User: The target is an Hsp20/alpha crystallin family protein from Spirosomataceae, possibly a single domain of it, and the binder is a minibinder.
Target sequence: MHHQGRCGHGHPGMGYGHPGKRFGRPFGGGSFRVPVNVLKTDSSYEIFVIAPDRAKDDFKISLKGNELTVSYQAKEEADQNKNWIRTEFKKASFERSFFVDETIDSAAIRAEYQNGILQVTLPIIPGSEQPTQEIFVA
Starting design: QRLLSEEEIRERFRRFAREIRRLYRENPGISDEELKRRVLEFFRELAKRSPVGLMMVLDPDTAELRMYMYRRRNQ

Predicted structure:
Amino acid sequence: MHHQGRCGHGHPGMGYGHPGKRFGRPFGGGSFRVPVNVLKTDSSYEIFVIAPDRAKDDFKISLKGNELTVSYQAKEEADQNKNWIRTEFKKASFERSFFVDETIDSAAIRAEYQNGILQVTLPIIPGSEQPTQEIFVA
Amino acid sequence: QRLLSEEEIRERFRRFAREIRRLYRENPGISDEELKRRVLEFFRELAKRSPVGLMMVLDPDTAELRMYMYRRRNQ
């Protein structure tokens, strides 16, 4: 049984054997992570994904039950023939999962990509939240 | 079933978020789907008992989990 030890003697530490998704820190020395801001308004959550110079059709936004997934799949050949001297960002693939409850009007979720920013709007159903200010004891 | 206070919700979330980060560190081969499944189950249970709207955001590459709470304007 080498499965525990083999998946890289590096299971408890770094090793050459197996580069899992935790291989190296995602934010270690690079800025490959796509910045995301979330704004809460009175009527919606607004998600801003800073992802310049991409084709809007390469973003995927899907909803399954309570999970909204926003992702981008990078094209492998984008920079194959270029000699970058310095790179502080890359157009890497990314994914973020948003878990939303029934106060979100899932049928009205929309997104637009403009000026290098993907904006996803999650409208809150008016009157859908449970009141929290008064709890009556029968 | 009894609704939780907002502070109880924050405390349960903090505990779960720490547990998820620990699970991720200790199991580098864990799939994105397994992480998402665990978060979804926790989210559903917490949202049932929440007096306010909840949203959670997971970055599956780091297991960073955040939660946002909100109320209607009239509350």
């Amino acid at each position: 049984m080498h499965h525990q030890g083999r998946c890289g003697h590096g299971h408890p530490g770094m090793g050459y054997g197996h580069p899992g998704k935790r291989f190296g820190r995602p934010f270690g020395g690079g800025s490959f992570r796509v910045p995301v801001n979330v704004l809460k308004t009175d009527s919606s959550y607004e998600i801003f994904v800073i992802a310049p110079d991409r084709a809007k059709d390469d973003f995927k936004i899907s909803l399954k039950g309570n999970e909204l997934t926003v992702s981008y799949q990078a094209k492998e050949e984008a920079d194959q023939n270029k000699n970058w001297i310095r790179t502080e960002f890359k157009k890497a693939s990314f994914e973020r999962s948003f878990f939303v409850d029934e106060t979100i009007d899932s049928a009205a979720i929309r997104a637009e990509y403009q000026n290098g920013i993907l904006q996803v709007t999650l409208p809150i159903i008016p009157g859908s939240e449970q009141p929290t200010q008064e709890i009556f004891v029968a | 079933q009894r609704l939780l206070s907002e502070e109880e919700i924050r405390e349960r979330f903090r505990r779960f978020a720490r547990e998820i980060r620990r699970l991720y560190r200790e199991n580098p081969g864990i799939s994105d789907e397994e992480l998402k499944r665990r978060v979804l189950e926790f989210f559903r249970e917490l949202a049932k008992r929440s007096p306010v709207g909840l949203m959670m955001v997971l970055d599956p590459d780091t297991a960073e989990l955040r939660m946002y709470m909100y109320r209607r304007r009239n509350q």
How does this design sit on the target?

Reply: The binder's first strand pairs with the target strand running through S97 and F99, using the backbone of M56 and L58. Its second helix covers target F99 with V39, L40 and F43, while its second strand lays Y68 and Y70 against target Y45. Salt bridges join binder K36 to target E67 and E95, and binder D59 to target R33 and R96. Every structure and outcome here is computed rather than measured.

User: Were the binder to carry G to E at position 29, how would it fare?

Reply: Likely on par with the starting design, which stays the best design so far. Neither residue makes steady contact with the target from this loop, so the new charge has no apparent partner.

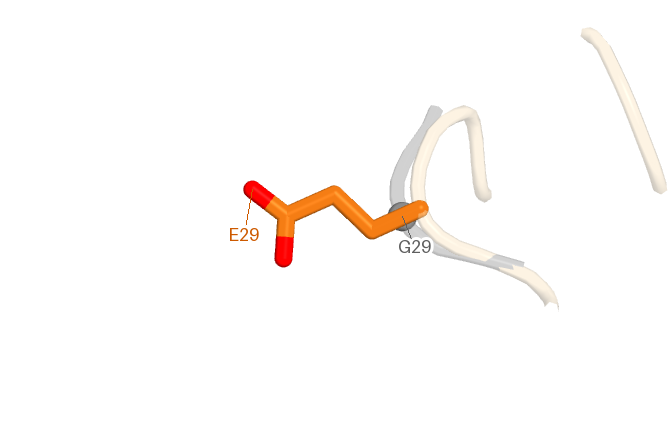
G to E at position 29, with no target residue near enough to draw; close-ups show old side chains in gray, new ones in orange and target residues in blue. In every panel, a dashed line is a polar contact in that particular model; the text counts only contacts that most of the models share.

User: With Y to F at position 70 and Q to V at position 75, would binding get stronger?

Reply: Yes, it is predicted to strengthen, and both substitutions carry forward. On the second strand, F70 keeps target K40 and Y45 but gives up contacts with T103, I124 and E129, including the hydrogen bond to T103. Position 75 only grazes target Q130 either way. The contacts don't explain the gain, and neither substitution can take sole credit.

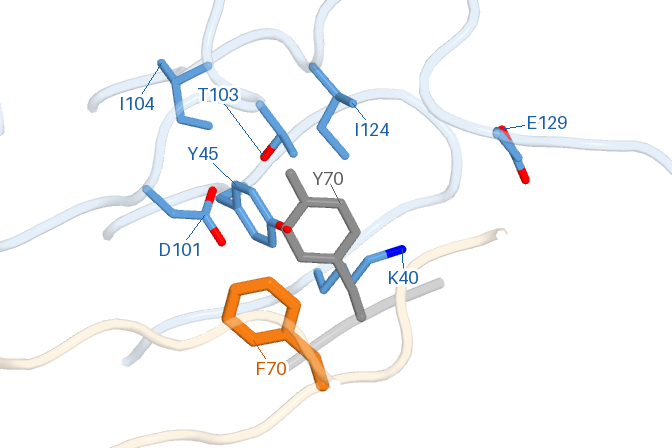
Y to F at position 70, with target K40, Y45, T103 and I124.

User: What verdict would you give L to F at position 40 with R to Y at position 44?

Reply: Very unfavourable; predicted binding drops sharply. Both sit on the second helix. F40 still touches target F99, but Y44 loses the arginine's hydrogen bond to target N66 and merely brushes E102. The lost bond or the extra bulk could be behind the shifted pose.

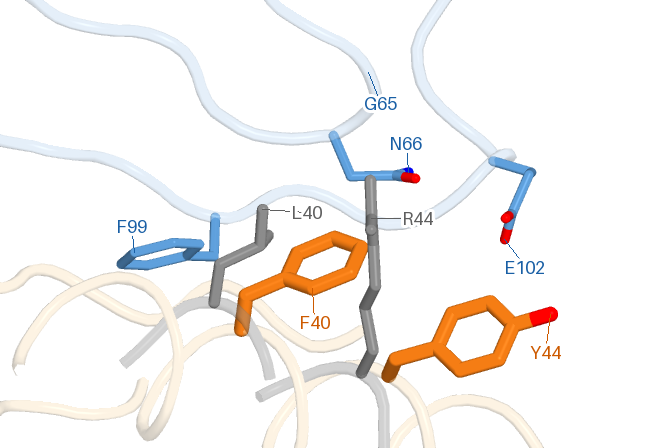
L to F at position 40 and R to Y at position 44, with target N66, F99 and E102.

User: How would Y to K at position 24 with E to D at position 64 fare?

Reply: Likely far worse than the best design so far. There, Y24 on the first helix rests against target R22 and hydrogen-bonds to it; K24 has no steady partner. On the second strand, D64 keeps the salt bridge to target R33, but the binder shifts and its D59 stops packing against target R96. Either substitution could be responsible.

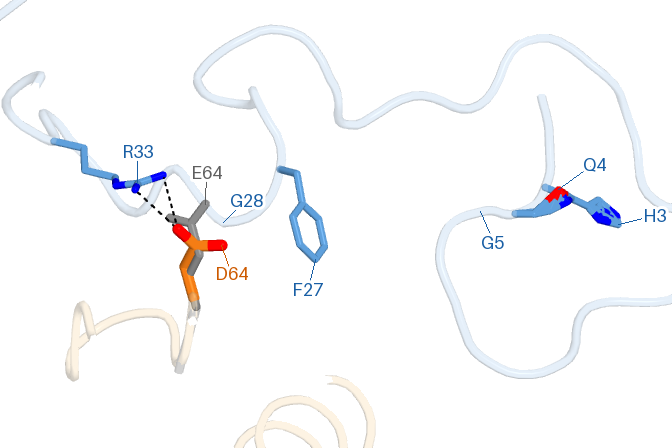
E to D at position 64, with target F27, G28 and R33.

User: Would Y to E at position 24, alone, strengthen binding?

Reply: No, it is expected to weaken. E24 loses target R22 and only skims R25. As the pose moves, binder D59 loses its salt bridge to target R96, and binder P60 leaves target E95. With neither charge holding R22, the tyrosine ring seems to offer something that charge does not.

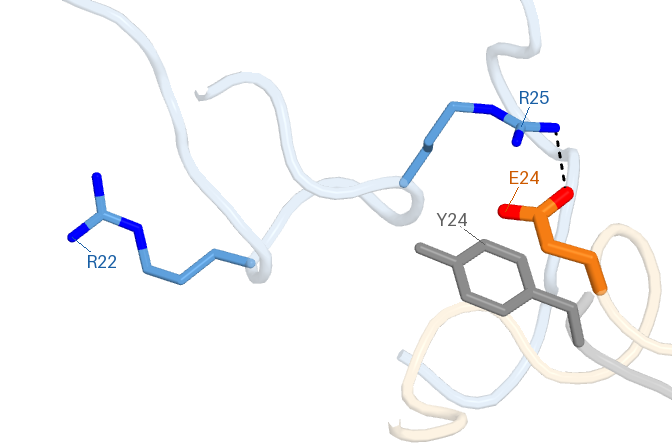
Y to E at position 24, with target R22 and R25.

User: What is the verdict on M to H at position 56?

Reply: Strongly unfavourable for predicted binding. M56 on the first strand meets target F99 through both backbone hydrogen bonding and packing. With histidine, no reliable pose emerges. A polar ring probably suits this hydrophobic spot poorly.

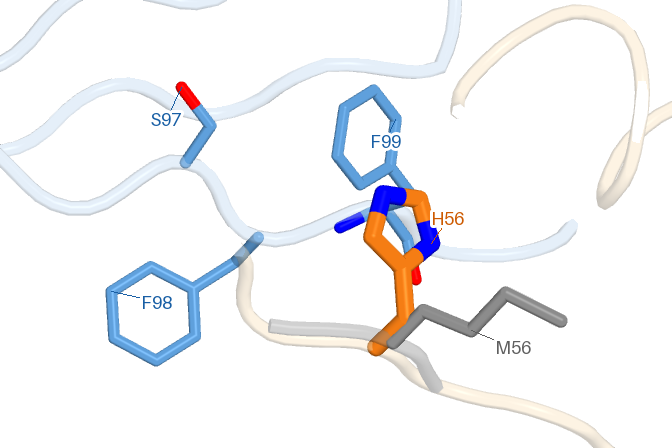
M to H at position 56, laid onto the earlier design's pose, with target S97, F98 and F99.

User: Were the binder to carry R to I at position 21 and R to E at position 73, how would it do?

Reply: Likely worse than the best design so far. Binder position 21, on the first helix, has no steady target contact either way. In the tail, R73 lies against target E129, whereas E73 holds nothing, and the shifted binder loses P60's contact with target E95. Charge repulsion is plausible, though the two substitutions can't be separated.

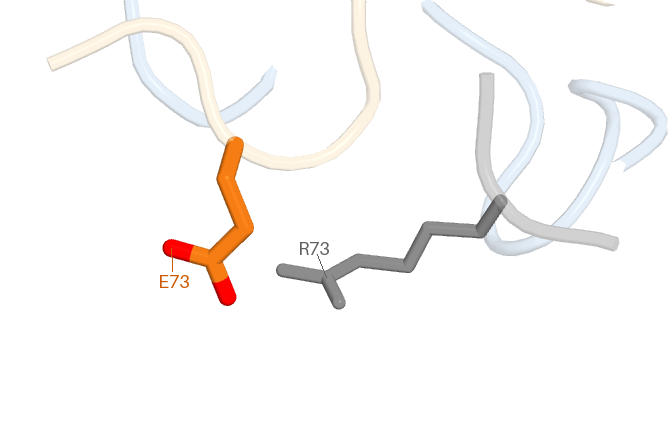
R to E at position 73, with the old binder laid onto the new pose and no target residue near enough to draw.

User: If the binder carried M to F at position 56, would it bind more strongly?

Reply: Yes, predicted binding improves, making this the best design so far. F56 preserves the backbone bond and packing with target F99. The pose adjusts, bringing binder L40 against target N66 and binder R73 against target D42, while binder D59 releases target R33. Given the histidine result, the advantage probably lies in a larger nonpolar surface rather than a ring as such.

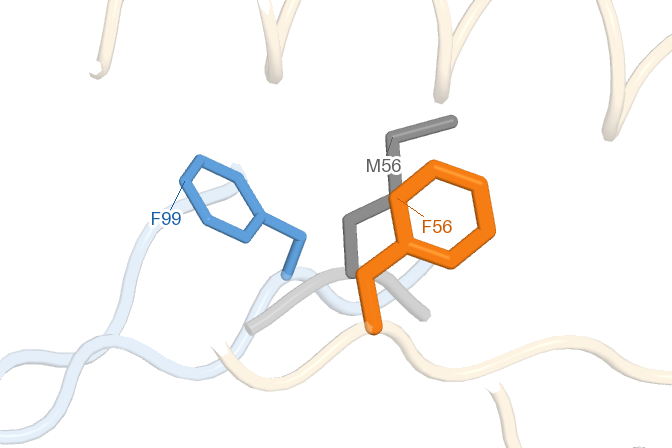
M to F at position 56, with target F99.

User: What verdict does E to P at position 33 get?

Reply: Unfavourable; modelled binding falls a long way. Binder E33 only just reaches target K64, and proline makes no steady contact. So small a contact hardly explains the loss, but proline lacks a backbone NH and may disturb the second helix. The pose shifts, and binder R73 leaves target D42.

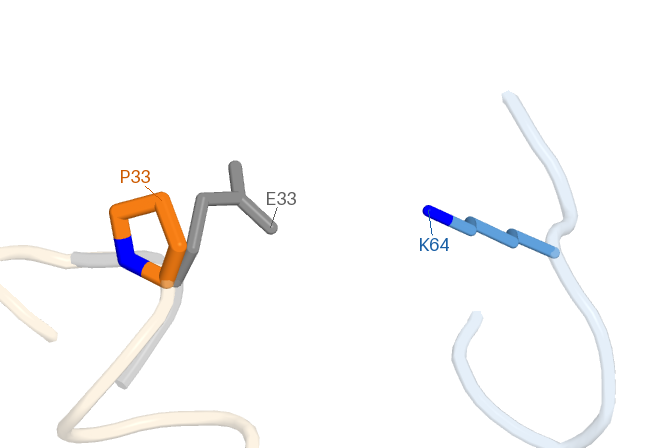
E to P at position 33, with target K64.

User: How would K to R at position 36 compare with the best design so far?

Reply: Likely much worse. On the second helix, R36 keeps the lysine's salt bridges to target E67 and E95. The pose moves, with binder D59 regaining target R33 and binder R73 losing target D42. These contacts don't account for so large a drop; perhaps arginine's broader tip fits less well.

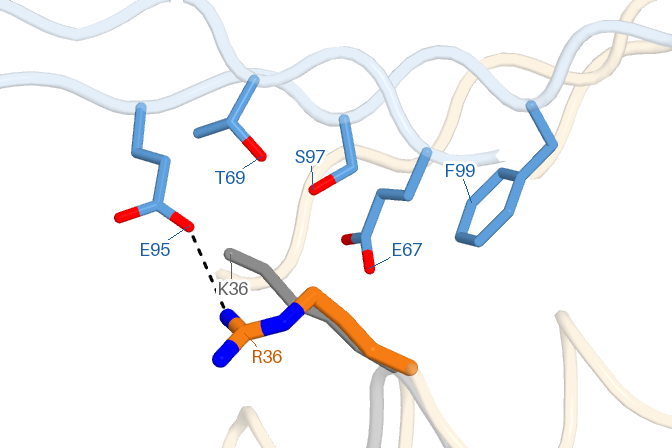
K to R at position 36, with target E67, E95 and F99.

User: Would K to Y at position 36 with D to Y at position 59 make binding stronger?

Reply: No, it is predicted to weaken greatly, with no dependable pose. Binder K36 pairs with target E67 and E95, and D59 on the first strand with target R96. Tyrosines can form none of these salt bridges, a plausible cause, though each substitution's share is unknown.

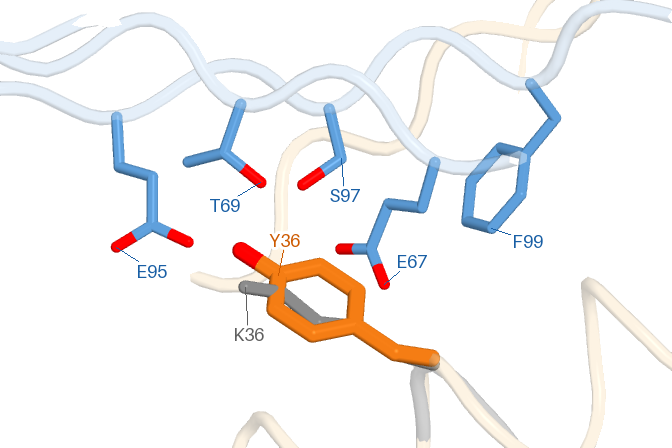
K to Y at position 36, laid onto the earlier design's pose, with target E67, E95 and F99.

User: What is your verdict on L to Q at position 58?

Reply: Very unfavourable; predicted binding goes far down. L58 bonds to the backbone of target S97 and leans on F99, while the glutamine design finds no convincing placement. As at position 56, a polar side chain beside target F99 seems to undermine the strand pairing.

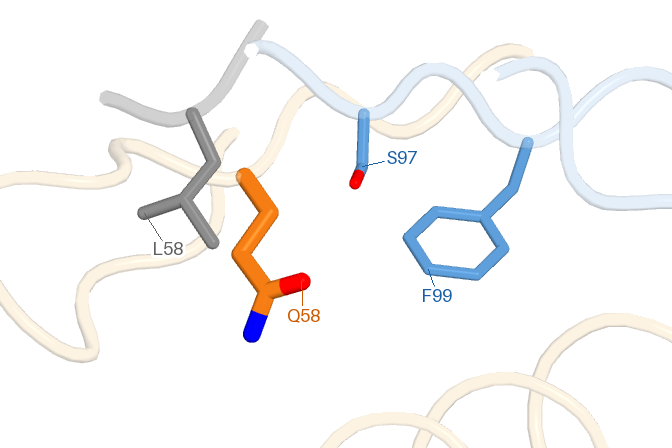
L to Q at position 58, with target S97 and F99.

User: Were the binder to carry D to E at position 61, how would it fare?

Reply: Likely level with the best design so far, which stays unchanged. In the loop between the binder's strands, D61 forms a salt bridge with target R22. E61 only brushes target F27 and G28 in a shifted pose, suggesting that this bridge is dispensable.

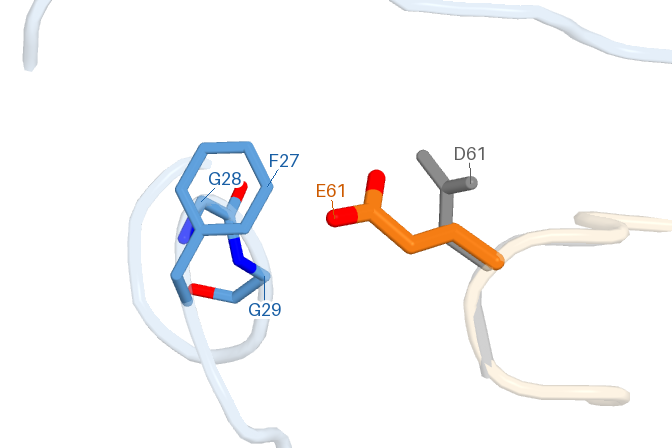
D to E at position 61, with the old binder laid onto the new pose, beside target F27, G28 and G29.

User: With F to M at position 56 and T to S at position 62, would binding strengthen?

Reply: No, it is expected to weaken markedly. M56 keeps the backbone bond and packing with target F99, but the pose shifts, parting binder L58 from F99 and binder R73 from target D42. In the loop, S62 loses threonine's faint touch on target S31. The result fits the earlier preference for F56, though serine may contribute.

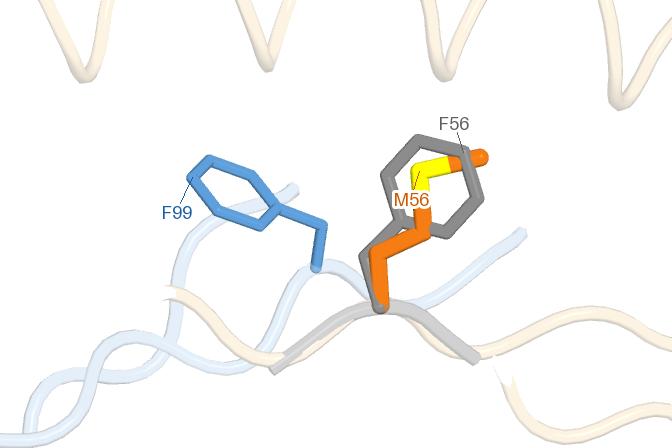
F to M at position 56, with target F99.

User: How would you judge P to F at position 60?

Reply: Highly unfavourable for predicted binding. P60 sits just after the first strand, against target E95, and with phenylalanine no pose is trustworthy. Proline may shape the turn, or the large ring may lack room.

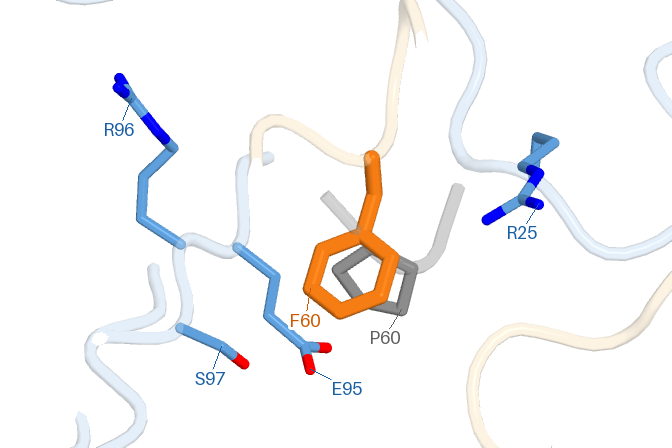
P to F at position 60, with target R25, E95, R96 and S97.

User: How would V to R at position 57 with D to E at position 61 fare?

Reply: Likely about the same as the best design so far, so neither is kept. On the first strand, V57 touches target R96 and F98; R57 keeps F98 and reaches V36, but sits near the like charge of R96. E61 trades target R22 for R25. The pose shifts and adds contacts, including binder M55 with target F98, which may offset the repulsion.

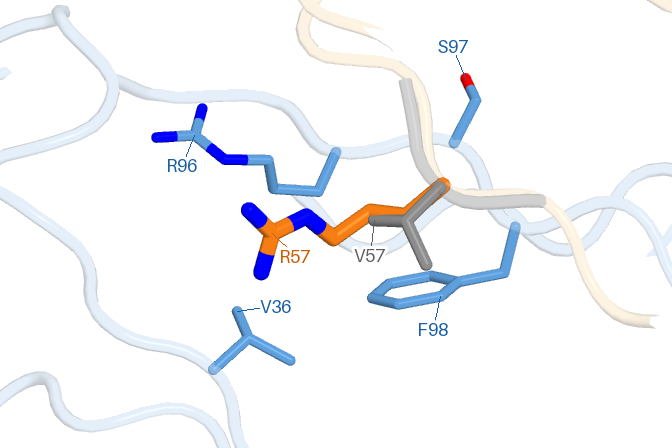
V to R at position 57, with target V36, R96 and F98.

User: If the binder carried F to H at position 70, would binding get stronger?

Reply: Yes, it is predicted to, and this becomes the best design so far. H70 retains target K40 and Y45, adds I124, and hydrogen-bonds to Y45 and T103. As the pose adjusts, binder L54 gains a backbone bond to target D101 and binder Y68 meets target Y45, though binder M55 leaves target V38. The original tyrosine also bonds to T103, so histidine's smaller size or its bond to Y45 may be what matters.

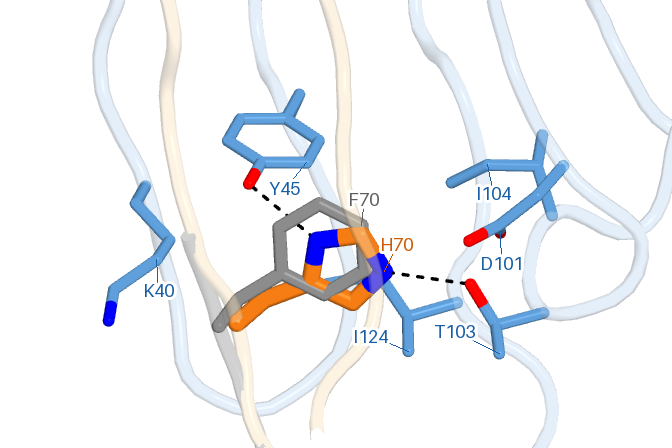
F to H at position 70, with the old binder laid onto the new pose, beside target K40, Y45, T103 and I124.

User: Which design is best overall?

Reply: The one carrying M to F at position 56, Y to H at position 70 and Q to V at position 75. It is predicted to bind far better than the start, with a confidently modelled interface.
Final design: QRLLSEEEIRERFRRFAREIRRLYRENPGISDEELKRRVLEFFRELAKRSPVGLMFVLDPDTAELRMYMHRRRNV

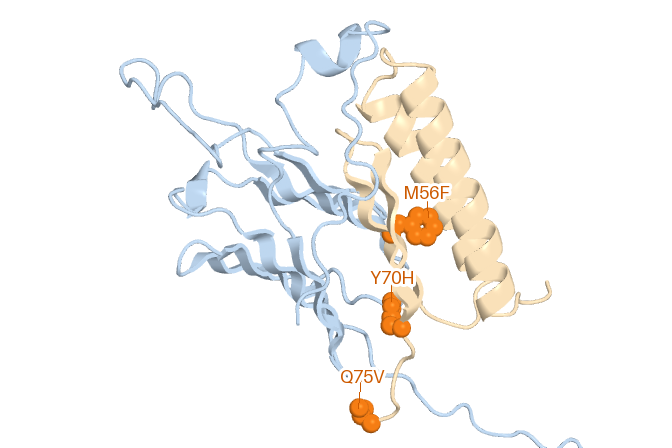
The whole final complex, with the target in pale blue, the binder in pale orange and side chains that differ from the start as orange spheres.

User: What does this target want from a binder?

Reply: The predictions favor a strand paired with target S97 to D101, with nonpolar side chains around target F99: phenylalanine at binder position 56 and leucine at 58, alongside V39, L40 and F43 from the helix. At binder position 70, they favor histidine, a compact ring able to hydrogen-bond to target Y45 and T103.

Around that core, they favor keeping binder K36 for target E67 and E95, Y24 near target K21 and R22, and P60 beside target E95. Binder R44 and D59 also look worth keeping, though each is changed only alongside another substitution. Binder positions 29 and 61 tolerate glutamate, and 57 appears to tolerate arginine.

The predictions argue against polar side chains at binder positions 56 and 58, charge at 24, proline at 33, a bulky ring at 60, and even the conservative swap to arginine at 36.